Reshaping a nanobody against the epsilon subunit of ATP synthase

The target is the epsilon subunit of F0F1 ATP synthase from Aestuariivirga sp., possibly a single domain of it. The site consists mostly of beta strands and their connecting loops, where hydrophobic side chains lie among polar and charged ones.

Target sequence: MALHFELVSPARLLFSGDVASVTLPGTEGEMGIYPGHSPLLSTLRPGIVTVTRDGGATERIFVRGGMAEVNPQGLTLLAEVAIPMAEFTADALARQIQAAEADLASAKPGEATRKATEAIDQLRALQTSI

Starting nanobody (VHH) sequence: QVQLVESGGGLVQPGGSLRLSCAASGFTLGITIMAWFRQAPGKEREGVSWLFLKTGSTTYVDSVKDRFTISRHNANNTVYLQMNMLKPEDTAIYYCAAEEQPPGQSIGGGEFYWGQGTQVTVSS

All structures and changes in binding described here are predictions, not measurements. Residues are numbered sequentially along each chain, without an antibody numbering scheme.

At the start, the nanobody's CDR2 loop lies across target Glu6, Val8, Thr76 and Leu78, while CDR3 follows the target strand from Arg12 to Phe15. CDR1 and the framework also touch the site. Each candidate is made from the best design so far, called the parent, and compared with it.

The first candidate carries p.Phe112Glu, replacing a CDR3 phenylalanine that rests against target Leu13. It ranks better and becomes the parent. Glu112 forms a hydrogen bond to the backbone of Leu13, and binder Gln101 gains one to the backbone of target Ser16. The benefit may come from these bonds or simply from removing a bulky ring, which could let CDR3 settle along the strand.

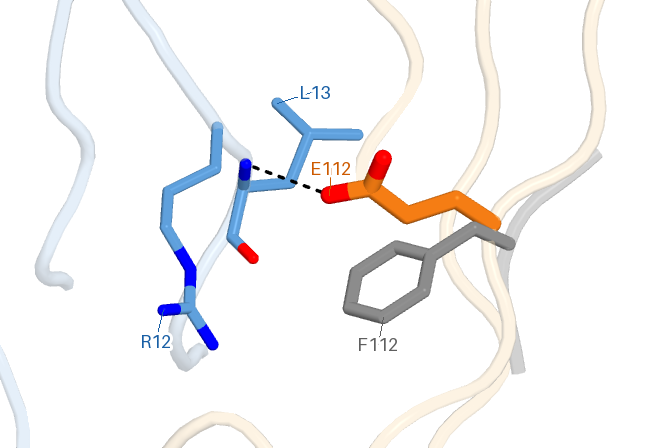
The replacement p.Phe112Glu, with the old side chain in gray, the new one in orange, and target Arg12 and Leu13 in blue. Only one of the repeated predictions is pictured each time, with dashes for its possible hydrogen bonds; only those that persist from model to model count as bonds in the text.

The replacement p.Gly108Ser alters a CDR3 glycine whose backbone forms hydrogen bonds with target Arg12 and the backbone of Leu14. This candidate ranks far worse. Ser108 loses those bonds and lies against target Pro84 and Glu87. Binder Ile107 leaves target Leu14, although binder Trp50 gains contact with target Ser9 and Pro10. Even a small side chain appears to displace the loop from the strand.

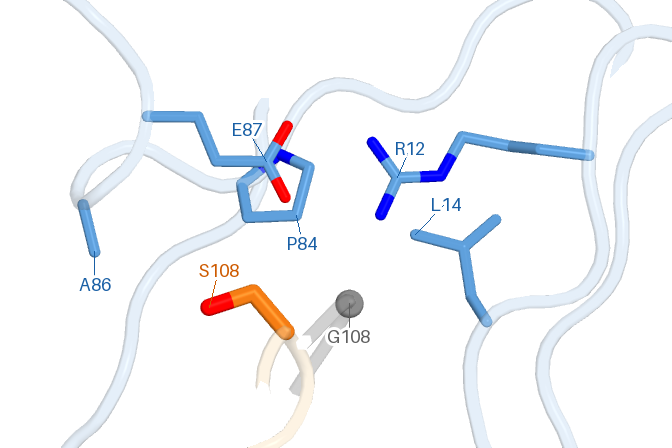
Position 108 in p.Gly108Ser, with target Arg12, Leu14, Pro84, Ala86 and Glu87.

With p.Gly108Met, the same glycine, bonded to target Arg12 and Leu14, becomes a long, flexible residue. The result ranks far worse than the parent, and the nanobody cannot be placed reliably on the target. Close backbone pairing probably leaves no room for methionine, or requires a conformation that only glycine adopts easily.

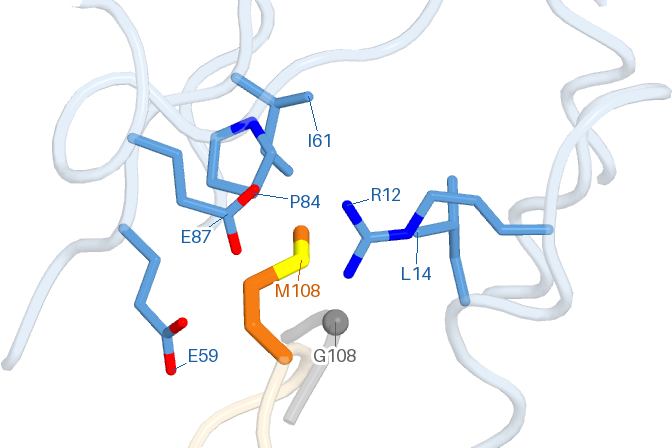
The replacement p.Gly108Met, shown with target Arg12, Leu14, Glu59, Ile61, Pro84 and Glu87.

In CDR2, p.Ser57Gly removes the side chain of a serine that hydrogen-bonds to target Gln73. The ranking is about the same, so the parent stays. Gly57 only grazes Gln73, suggesting that the bond is worth little, as is common where water can substitute for a polar partner.

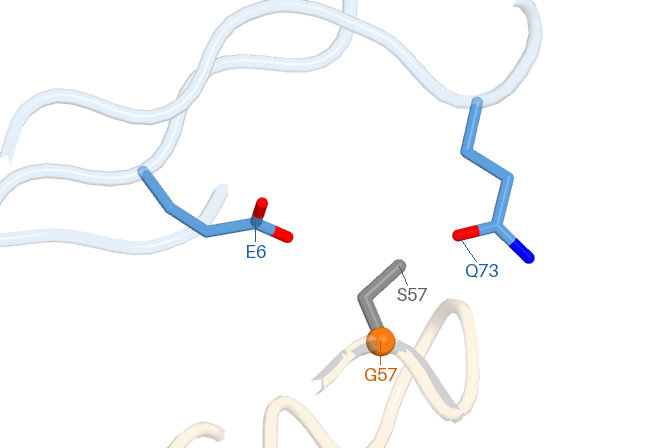
A view of p.Ser57Gly with target Glu6 and Gln73.

The CDR1 replacement p.Thr32Ala changes a threonine in only faint contact with target Ser16. It ranks far worse. No dependable bound arrangement emerges, and so slight a contact does not explain the loss. The threonine may help shape the nanobody's own loops.

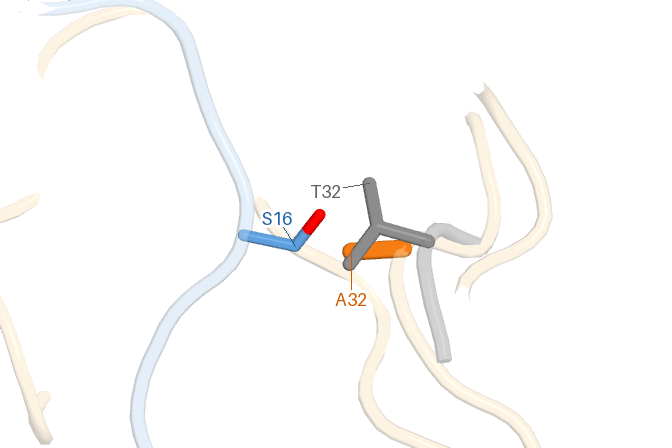
The replacement p.Thr32Ala, shown with target Ser16.

The candidate p.Gly108Leu puts a branched hydrophobic residue in place of the glycine that bonds to target Arg12 and Leu14. Against the parent it ranks far worse, and its position on the target is uncertain. Since serine, methionine and leucine differ in size and polarity, the likely common cause is the loss of glycine itself.

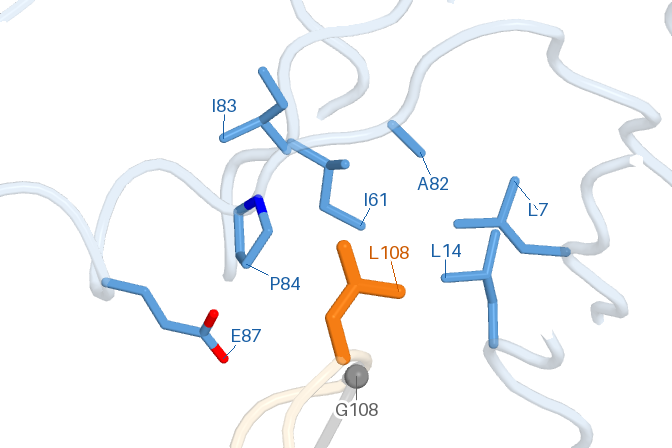
Position 108 in p.Gly108Leu, with target residues including Leu7, Leu14, Ile61 and Pro84.

In p.Glu99Asp, a CDR3 glutamate lying against target Leu13 is shortened but keeps its charge. The candidate ranks about level with the parent and is not kept. Asp99 still touches Leu13, while binder Gln101 loses its hydrogen bond to the backbone of target Ser16. Neither the length of the acid nor that bond seems decisive.

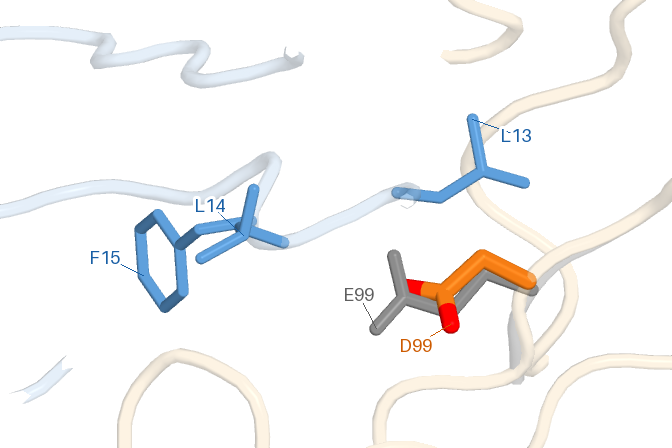
A view of p.Glu99Asp with target Leu13, Leu14 and Phe15.

Further along CDR3, p.Ser106Val replaces a serine that brushes target Arg53 and Glu59. The ranking hardly moves, and the parent is retained. Valine makes the same marginal contacts, probably because this side chain sits too near the rim of the interface for its chemistry to count.

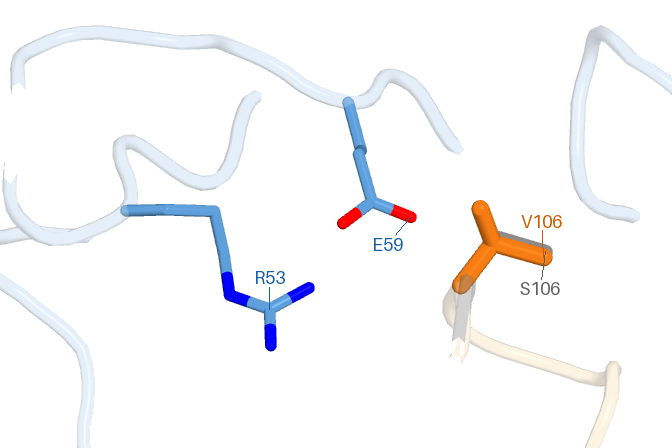
Position 106 in p.Ser106Val, with target Arg53 and Glu59.

The replacement p.Trp50Asn exchanges the CDR2 tryptophan that covers target Val8 and Leu78 for a small polar residue. This ranks far worse. The candidate has no well-defined placement on the target. A broad indole ring can shield aliphatic side chains from water, and asparagine presumably lacks both the reach and the nonpolar surface to do so.

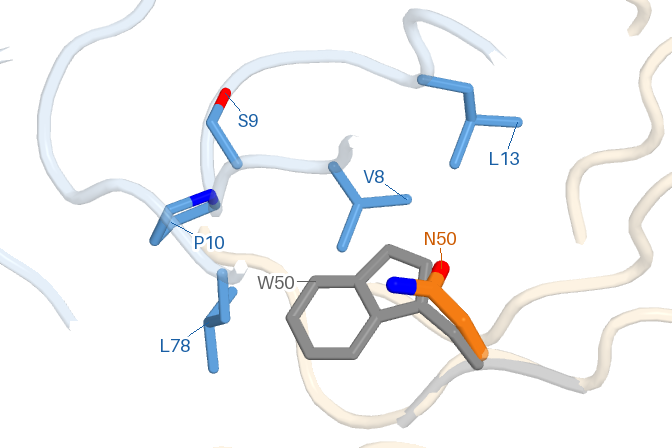
The p.Trp50Asn candidate laid onto the parent's pose, with target Val8, Ser9, Pro10, Leu13 and Leu78.

Nearby, p.Phe52Ile replaces a CDR2 ring that sits against target Glu6, Val8 and Thr76. The candidate ranks far worse, with no trustworthy model of the complex. Isoleucine is also hydrophobic, so the loss suggests that shape matters: a shorter, branched side chain may not span the strands as a flat ring does.

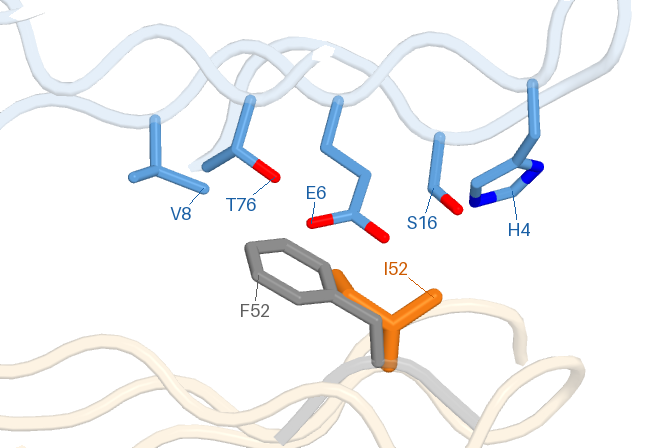
A view of p.Phe52Ile with target His4, Glu6, Val8, Ser16 and Thr76.

With p.Glu112Tyr, tyrosine takes the place of the CDR3 glutamate bonded to the backbone of target Leu13. It ranks far worse than the parent, and how it would sit on the target is unresolved. Tyrosine can form hydrogen bonds, yet both it and phenylalanine rank below glutamate, which points to aromatic bulk as the likely difficulty.

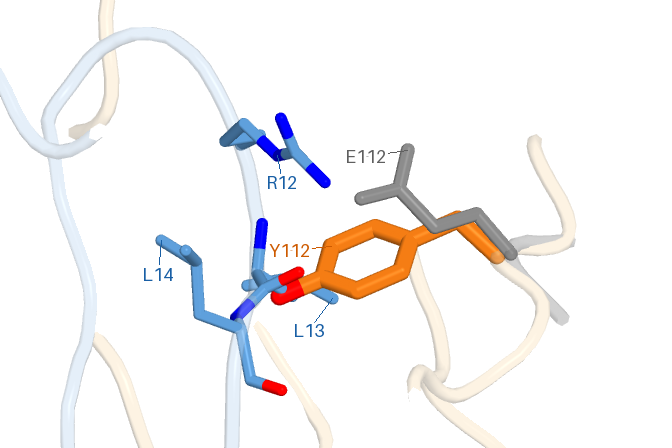
The p.Glu112Tyr candidate laid onto the parent's pose, with target Arg12, Leu13 and Leu14.

The candidate p.Phe52Trp enlarges the CDR2 ring that meets target Glu6, Val8 and Thr76. Its ranking is far worse, and no convincing bound structure results. Aromatic character alone is apparently insufficient. Taken with the isoleucine result, this suggests a space closely matched to phenylalanine.

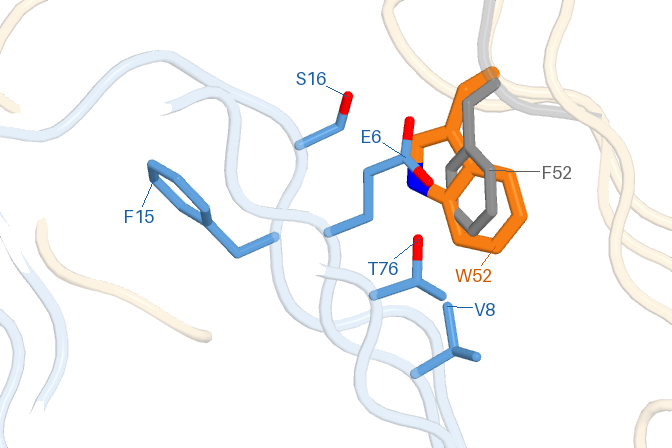
Position 52 in p.Phe52Trp, with target Glu6, Val8, Phe15, Ser16 and Thr76.

In p.Glu112Val, the glutamate that hydrogen-bonds to the backbone of target Leu13 becomes a small nonpolar residue. Candidate and parent rank about equally, so Glu112 stays. Valine lacks the bond and only skims Leu13. The earlier gain at this position therefore probably owes more to removing the ring than to adding a hydrogen bond.

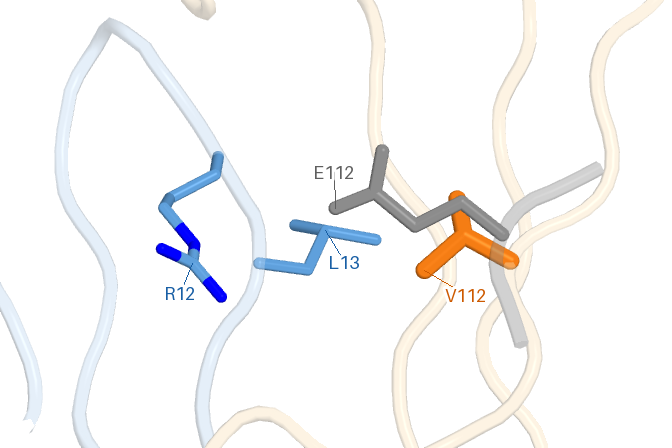
The replacement p.Glu112Val, shown with target Arg12 and Leu13.

The replacement p.Glu99Leu exchanges the CDR3 glutamate resting on target Leu13 for an uncharged residue of similar size. This candidate ranks better and is carried forward as the parent. Leu99 contacts both Leu13 and Leu14 of the target, while binder Ile107 loses its contact with Leu14. A hydrocarbon side chain likely suits these leucines better than either acid, since a carboxylate is costly to withdraw from water.

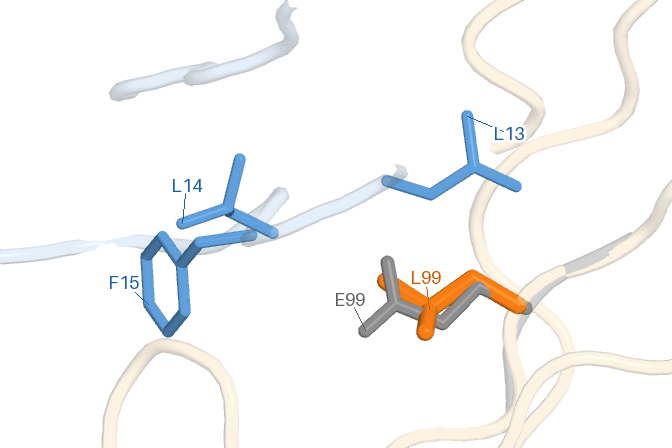
A view of p.Glu99Leu with target Leu13, Leu14 and Phe15.

In CDR1, p.Met34Val changes a methionine that has no persistent contact with the target. The ranking is essentially unchanged, and the parent stands. Valine makes no lasting contact either, and the nanobody seems to accommodate the smaller side chain.

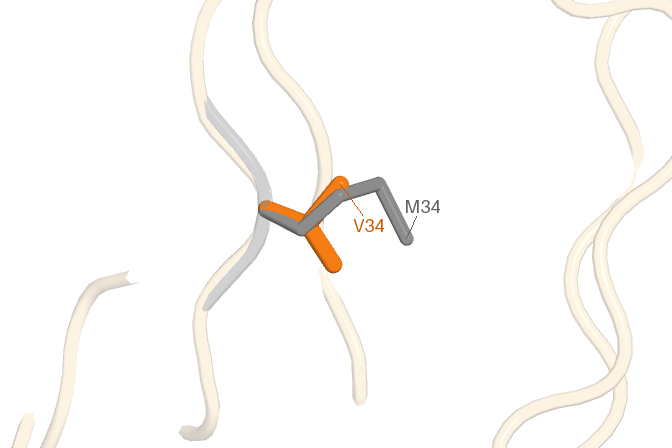
The replacement p.Met34Val, with no target residue close enough to be drawn.

Also in CDR1, p.Leu29Ser puts a small polar residue in place of a leucine that does not consistently touch the target. It ranks on a par with the parent and is set aside. Ser29 likewise stays off the interface, which probably explains why a marked chemical change matters so little.

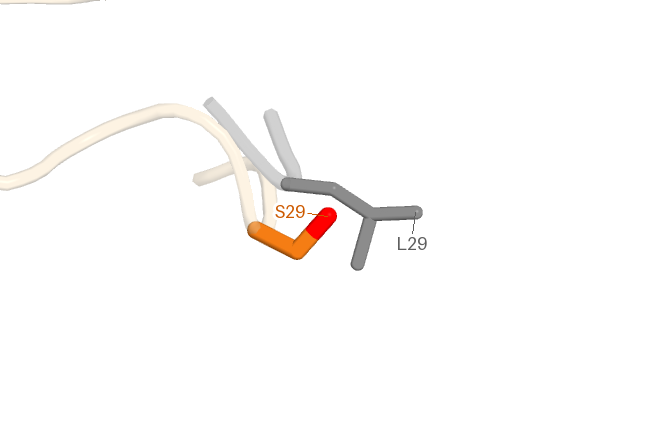
Position 29 in p.Leu29Ser, with no target residue within drawing distance.

The candidate p.Pro103Glu replaces a CDR3 proline that has no regular partner on the target. It ranks neither clearly better nor worse, leaving the parent in place. Glu103 finds no stable partner, although framework Phe37 gains contact with target Ala11. The loop apparently does not depend on proline's rigidity here.

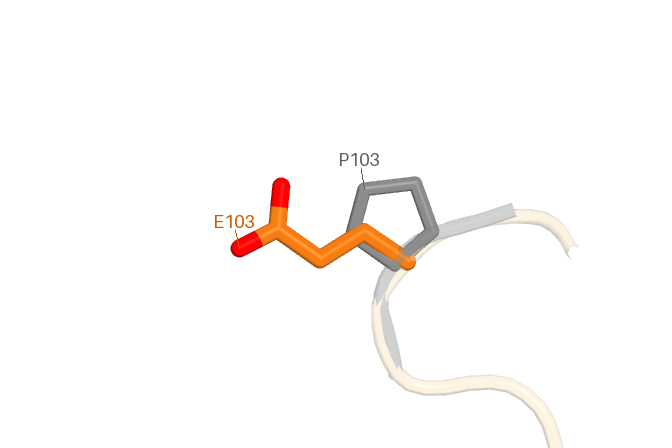
A view of p.Pro103Glu, with no target residue near enough to appear.

With p.Thr55His, an imidazole ring replaces the side chain of a CDR2 threonine lying against target His4. The candidate ranks about the same and is not adopted. His55 keeps that contact and also touches and hydrogen-bonds to target Gln73. As at binder position 57, a bond to this loop glutamine seems to add little.

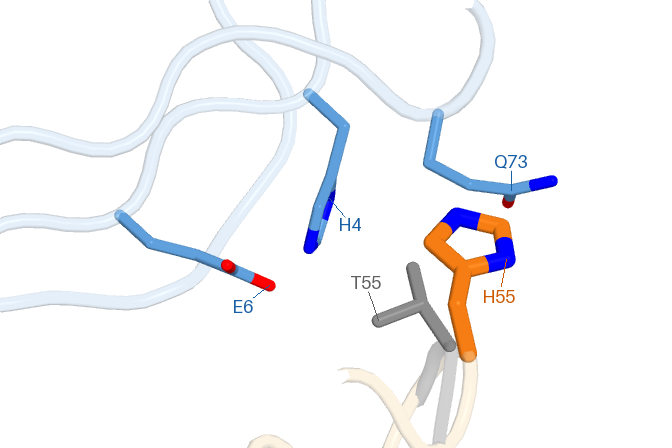
The replacement p.Thr55His, shown with target His4, Glu6 and Gln73.

The best design overall is p.Glu99Leu/p.Phe112Glu. It ranks far better than the starting nanobody, and its interface is predicted with confidence.

Final sequence: QVQLVESGGGLVQPGGSLRLSCAASGFTLGITIMAWFRQAPGKEREGVSWLFLKTGSTTYVDSVKDRFTISRHNANNTVYLQMNMLKPEDTAIYYCAALEQPPGQSIGGGEEYWGQGTQVTVSS

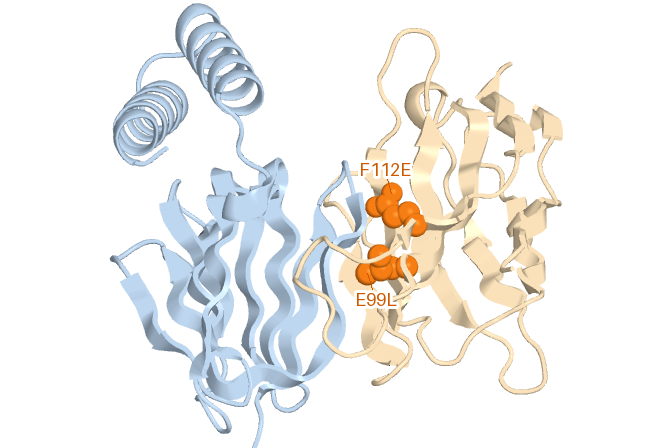
The whole final complex, with the target in pale blue, the nanobody in pale orange, and the side chains that differ from the start as orange spheres.

Against this target, the predictions favor a CDR3 that lies close along the strand from Arg12 to Ser16. Binder position 108 calls for glycine, whose backbone bonds to target Arg12 and Leu14. Position 99 does better with leucine than with an acid, matching target Leu13 and Leu14. Position 112 accepts glutamate or valine, whereas phenylalanine and tyrosine are best avoided. Binder Ile107 rests on target Phe15, Val51 and Ile61, and binder Lys54 forms a salt bridge with target Asp18, but no candidate tests their importance.

In CDR2, the predictions favor Trp50 over target Val8 and Leu78, and Phe52 over target Glu6, Val8 and Thr76. They disfavor a small polar residue at 50 and either a branched chain or a larger ring at 52. Binder Thr32 is also worth keeping despite its faint contact. The replacements tried at binder positions 29, 34, 55, 57, 103 and 106 make little difference. Predicted binding thus appears to depend on close backbone pairing and well-fitted nonpolar side chains more than on extra hydrogen bonds at the rim.